User: The target is a bacterial protein containing a HicB-like antitoxin domain, and the binder is an 84-residue minibinder.

Target sequence: MRYKISLQPSDEGVAASVLGLPGCHSQGANEEEAMANIQDAIREYLAVQNELWSERDVREVEVEA

Starting binder: SAMMDIQLKAVNLRRTTRNIQKAVAEGRKKQLLGIAKESIEYTAELLEILSGVDEPDKAKKERVRQELEKLKSQFEELVKKIEQ

Predicted structure:
């Protein structure tokens, strides 16, 4: 899957937010760290999402962008 | 389901509290004030939504409510630390 990340650099470091996932934020001392940390956040979200879906009747469809 | 949506959003918020706590401990706190304040409001909205969810498993609903209350308190504490 692809996610859009908003990066906000400052003199303290970099904040990252996942567009479309409210409440999903991360940070780092630099862009590379912030991106690594936000990727970990997304992985945790997906792992929990998959766990919760396994308890339900879930189907998938593909939609062209 | 409303319960699943709330649970997933709580995962996001839990990770965000850990990231802000780390940044505050490392001295990078000014840029995170806005996110911490937004997260308080968002967590409060999730608590209001949860109160209206008809969940048969009352123990599960209460566990999710307690997690959201804890998360809200953690963000409030972080805002206080950042604003000092």
């Amino acid at each position: 899957m692809r996610y859009k990340i908003s990066l906000q650099p400052s003199d303290e470091g970099v904040a990252a937010s996942v567009l479309g996932l409210p409440g999903c934020h991360s940070q780092g001392a630099n862009e590379e760290e912030a991106m690594a940390n936000i990727q970990d956040a997304i992985r945790e979200y997906l792992a929990v999402q998959n766990e919760l879906w396994s308890e339900r009747d879930v189907r998938e469809v593909e939609v062209e962008a | 389901s409303a319960m699943m949506d709330i649970q997933l959003k709580a995962v996001n918020l839990r990770r965000t509290t850990r990231n802000i706590q780390k940044a505050v401990a490392e001295g990078r706190k000014k840029q995170l004030l806005g996110i911490a304040k937004e997260s308080i409001e968002y967590t409060a909205e999730l608590l209001e939504i949860l109160s209206g969810v008809d969940e048969p498993d009352k123990a599960k609903k209460e566990r999710v409510r307690q997690e959201l209350e804890k998360l809200k308190s953690q963000f409030e504490e972080l805002v206080k630390k950042i604003e000092q």

What site does the binder cover?

Advisor: Its first helix lies along a target helix bearing acidic Glu44 and a largely nonpolar patch of Tyr45, Val48 and Leu52, then crosses the target's Pro22 to Gln27 stretch. The following loop and second helix meet that stretch too, along with the target's turn around Glu12. All structures and binding outcomes here are computed predictions, not measurements. Each design is compared with the template, meaning the best design so far.

User: Does Thr16Tyr hurt or help binding?

Advisor: It is predicted to hurt. The binder's Thr16, in the first helix, hydrogen bonds to the backbone of target Gly23 and His25 and rests against His25. With tyrosine, no reliable bound arrangement emerges. The ring is probably too large for a spot so near the target's backbone.

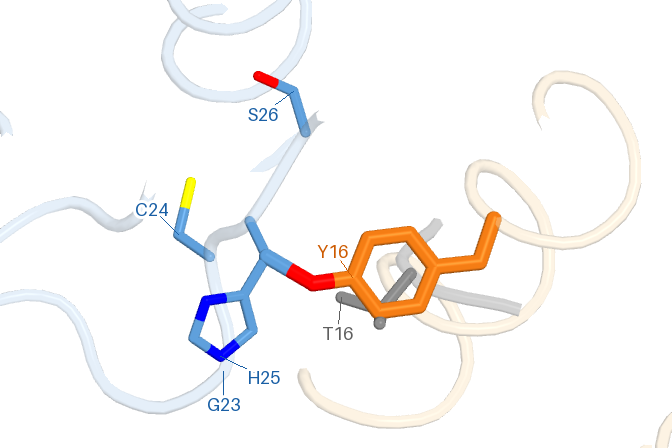
Thr16Tyr is shown near target Gly23 and His25, with the old side chain gray, the new one orange and target residues blue. In every panel, a dashed line is a polar contact in that particular model; the text counts only contacts that most of the models share.

User: Would Arg28Asn + Tyr42Ile compromise the binder's hold?

Advisor: Yes, a weaker hold is expected. The binder's loop residue Arg28 touches target Glu12 and Ala29 and hydrogen bonds to Gln27, while its Tyr42 covers target Pro22 and Gly23. Shorter replacements may not reach those partners, but the variant cannot be placed confidently, and neither edit can be blamed alone.

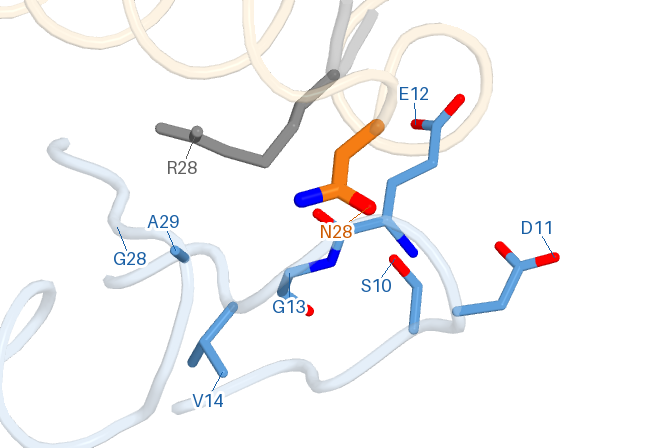
Arg28Asn is overlaid on the template's pose near target Glu12 and Ala29.

User: Is Gln31Phe likely to gain or lose affinity?

Advisor: It is predicted to gain a great deal, and it becomes the template. Early in the binder's second helix, Gln31 hydrogen bonds to target Ser10 and lies against Ser10, Val14 and Ala15. Phenylalanine gives up that bond but keeps the packing and extends it to target Glu12, Gly13 and Gln27. The ring seems to fill this surface well enough to outweigh the additional loss of hydrogen bonds from binder Asn12 and Asn19 to the target's backbone.

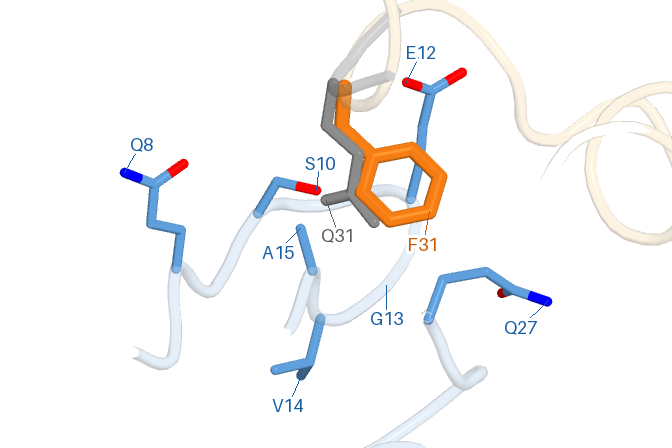
Gln31Phe is shown with target Ser10, Glu12, Gly13, Val14, Ala15 and Gln27.

User: Would Asn19Leu disrupt binding?

Advisor: Yes, modelled binding weakens. Leucine at this first-helix position still touches target Ser26 and keeps its backbone bond to target Gln27, but it cannot make asparagine's hydrogen bond to Ser26. That suggests a polar group belongs here. The salt bridge from binder Arg14 to target Glu44 also disappears.

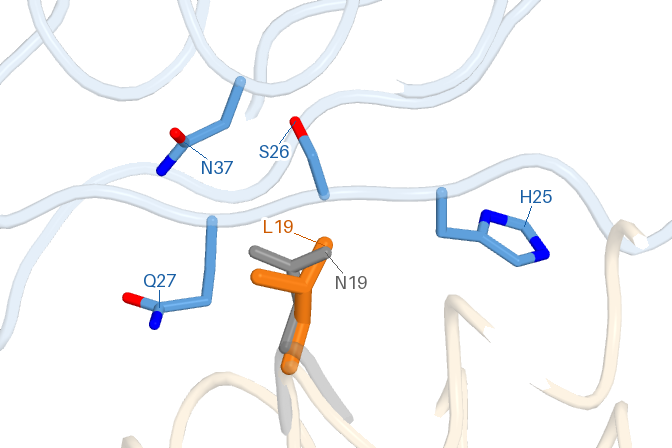
Asn19Leu appears beside target Ser26 and Gln27.

User: I need a binder at least as good as the template. Does Phe31His clear that bar?

Advisor: No, it is predicted to fall far short. No dependable pose emerges to show its contacts. Histidine is smaller and more polar, so it probably cannot reproduce phenylalanine's broad packing around target Val14 and Ala15.

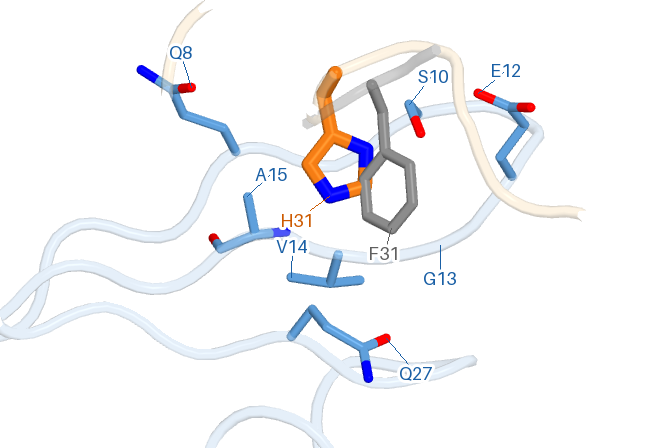
Phe31His is laid onto the template's pose by target Val14, Ala15 and Gln27.

User: Up, down or flat: how does Phe31Arg affect binding?

Advisor: Sharply down, in the prediction. A flexible, charged chain replaces the ring that covers the target's turn, and the binder's placement becomes uncertain. Although target Glu12 is nearby, this position appears to reward nonpolar packing over complementary charge.

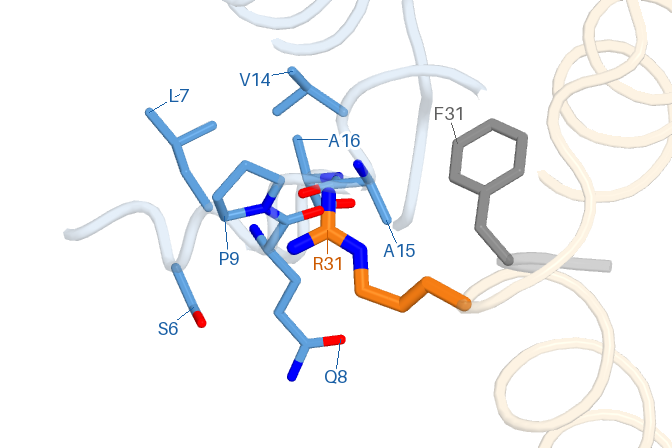
Phe31Arg is superimposed on the template's pose near target Gln8, Val14 and Ala15.

User: Does Arg28Val + Lys30Asn help or hurt?

Advisor: It hurts predicted binding badly. In the template, binder Arg28 hydrogen bonds to target Gln27 and the backbone of Glu12, while the backbone of binder Lys30 also bonds to that glutamate. The variant has no trustworthy pose. Both designs that replace Arg28 fare worse, hinting that its reach matters, but neither changes it alone.

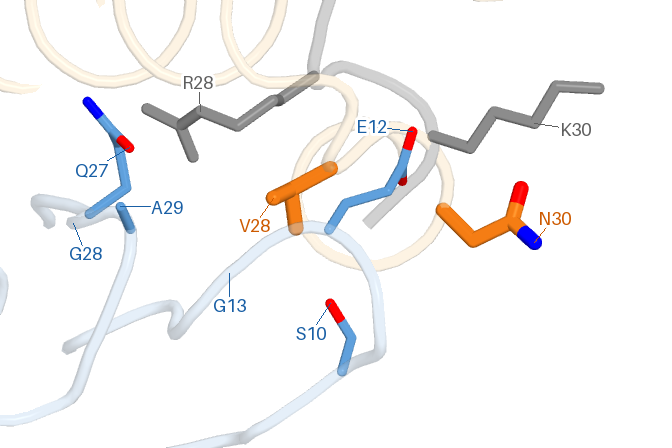
Arg28Val + Lys30Asn is overlaid on the template's pose beside target Glu12 and Gln27.

User: Would Ser1Arg loosen the hold on the target?

Advisor: Yes, it is expected to. Serine at the binder's tip only grazes target Arg56. Arginine puts a positive charge beside that residue, and binder Lys60 now lies close to it too, so repulsion is a plausible cause.

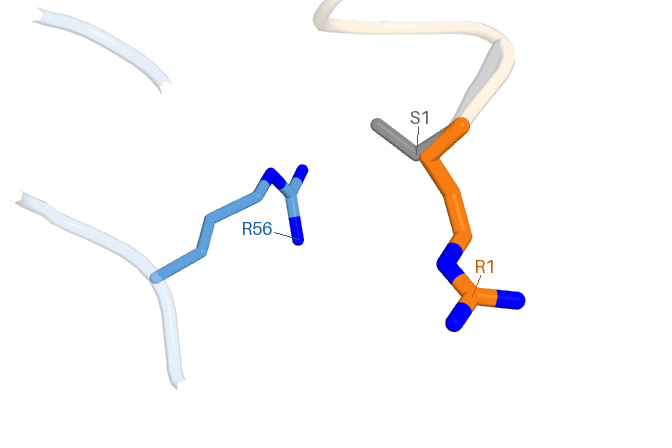
Ser1Arg is shown with target Arg56.

User: Should Leu8Met gain or lose affinity?

Advisor: It is predicted to lose affinity. The binder's Leu8, in the first helix, nestles among target Tyr45, Val48, Gln49 and Leu52. Methionine touches the same residues, and binder Asn12 even regains its bond to the backbone of target Pro22. The contacts do not explain the decline.

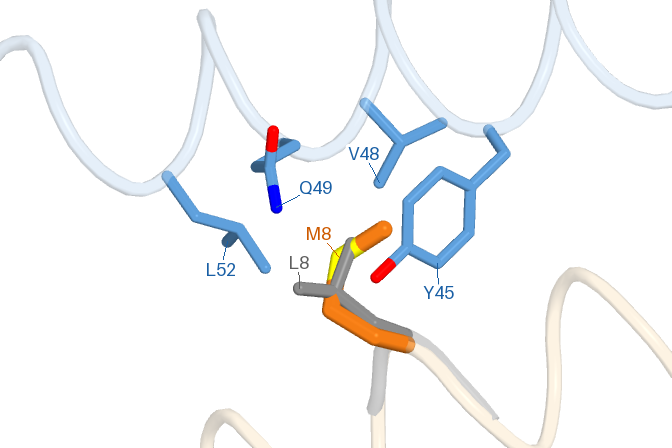
Leu8Met sits among target Tyr45, Val48, Gln49 and Leu52.

User: Would Leu8Tyr disrupt binding?

Advisor: Yes, severely, according to the prediction. Tyrosine keeps leucine's partners, reaches target Trp53, and hydrogen bonds to it and to the backbone of Gln49. Elsewhere, binder Arg14 loses its salt bridge to target Glu44, and binder Phe31 loses touch with target Ser10. The bulky ring may shift the binder at a cost the new bonds cannot repay.

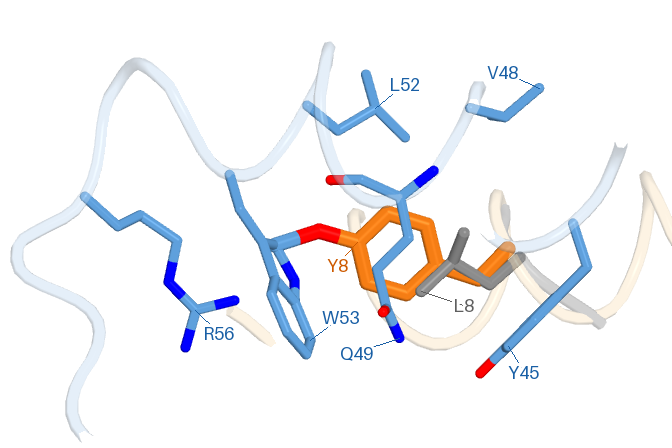
Leu8Tyr is shown with target Tyr45, Gln49, Leu52 and Trp53.

User: Does Thr16Asn at least match the template?

Advisor: No, its computed binding falls far below. Asparagine still rests on target His25 but lacks threonine's hydrogen bonds to the Gly23 and His25 backbone. Binder Asn19 and Ala23 also lose contacts with target Gln27. Taken with the tyrosine result, this suggests the site needs a hydroxyl held at threonine's short reach.

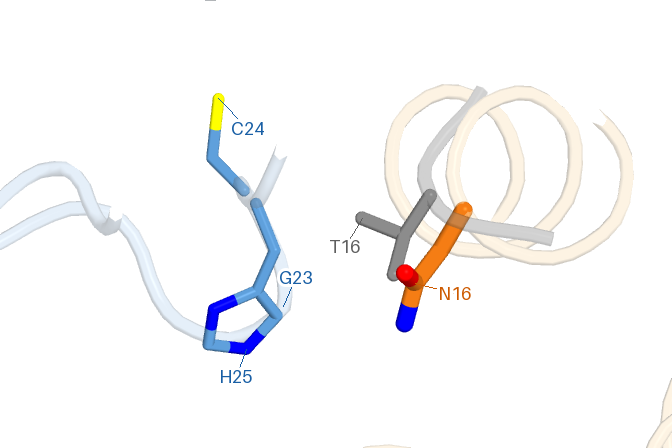
Thr16Asn appears beside target Gly23, Cys24 and His25.

User: Does binding go up, go down or stay flat with Ile35Arg?

Advisor: Far down, as modelled. The binder's Ile35, in the second helix, leans on target His25, and the arginine variant finds no convincing placement. A compact nonpolar side chain probably fits against that ring better than a long, charged one.

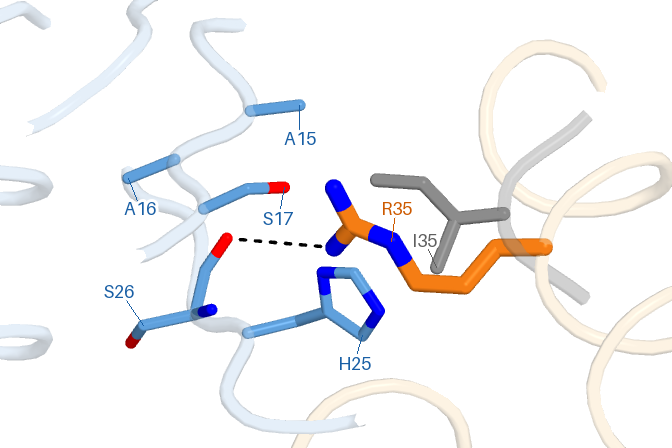
Ile35Arg is shown near target Ala15, Ser17 and His25.

User: Does Leu8Phe hurt or help?

Advisor: It is predicted to hurt greatly. The ring reaches target Trp53 but leaves Val48, while binder Val11 and Arg14 lose contact with target Glu44. Since phenylalanine and tyrosine both do poorly, aromatic bulk is a likelier problem than tyrosine's hydroxyl.

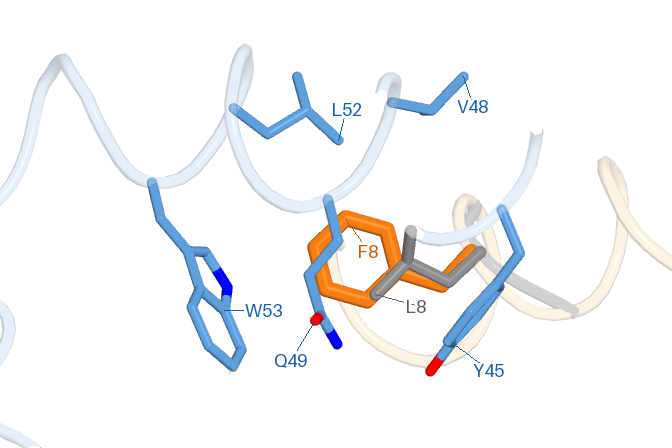
Leu8Phe is drawn with target Val48, Leu52 and Trp53.

User: Would Leu8Val + Val11Ile compromise the hold?

Advisor: Yes, the expected hold is much weaker. Valine at binder position 8 keeps target Tyr45 and Gln49 but no longer reaches Val48 or Leu52. Isoleucine at position 11 touches target Glu44 and Val48, as valine does in the template. The lost packing points toward position 8, though the edits are not tested separately.

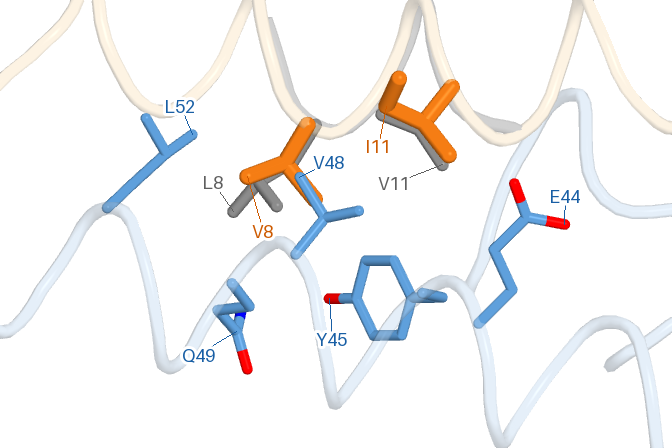
Leu8Val + Val11Ile is shown along target Glu44, Tyr45, Val48, Gln49 and Leu52.

User: Is Tyr42Phe likely to gain or lose affinity?

Advisor: It is predicted to gain, and it joins Gln31Phe in the template. This second-helix ring still covers target Pro22 and Gly23 without its hydroxyl. Binder Asn12 recovers its contacts with those residues, though it leaves target Tyr45, and binder Arg28 again touches target Ala29. Removing the hydroxyl may let the binder settle more comfortably against the target's loop.

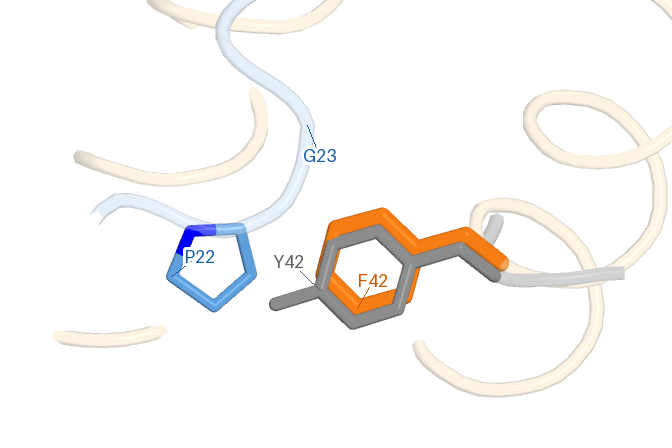
Tyr42Phe appears beside target Pro22 and Gly23.

User: Would Arg15His + Asn19Ser disrupt binding?

Advisor: No, it enhances predicted binding, and both edits are carried forward. In the first helix, binder Arg15 lies against target Asp40 and Ala41 and forms a salt bridge with Glu44. Histidine keeps the Ala41 contact and hydrogen bonds to target Ser26 and Glu44. Serine at binder position 19 preserves asparagine's contacts and adds a bond to the backbone of target Gln27. The shorter pair may form a snugger polar network, but neither edit can be credited alone.

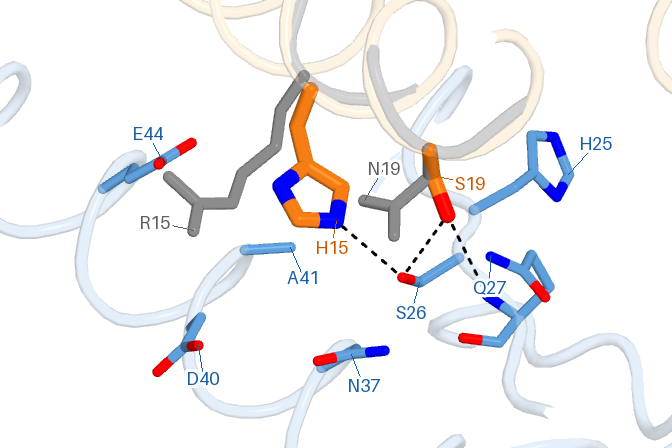
Arg15His + Asn19Ser is shown with target Ser26, Gln27, Ala41 and Glu44.

User: Which design ranks best overall?

Advisor: The one carrying Arg15His + Asn19Ser + Gln31Phe + Tyr42Phe. Its interface is confidently modelled, and its predicted binding is far better than the starting binder's.

Final binder: SAMMDIQLKAVNLRHTTRSIQKAVAEGRKKFLLGIAKESIEFTAELLEILSGVDEPDKAKKERVRQELEKLKSQFEELVKKIEQ

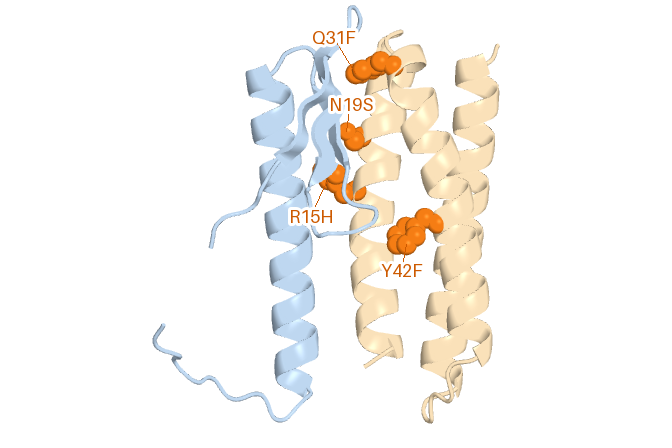
The final complex shows the target in pale blue and the binder in pale orange, with side chains that differ from the start as orange spheres.

User: What does this target want from a binder?

Advisor: The predictions favor well-fitted nonpolar side chains around a polar center. Phenylalanine at binder position 31 brings the largest gain, spreading over the target's turn. Leu8 suits the target's helical patch, Ile35 rests on target His25, and Phe42 covers target Pro22 and Gly23.

In the center, they favor binder Thr16 and the His15 and Ser19 pair, which hydrogen bond to the target from Gly23 to Gln27, with His15 also reaching target Glu44. The binder's Arg28 loop looks worth keeping against target Glu12, though that evidence comes from paired edits.

On the binder, the predictions argue against aromatic rings or methionine at position 8, histidine or arginine at 31, arginine at 35, larger residues at 16, leucine at 19, and added positive charge near target Arg56.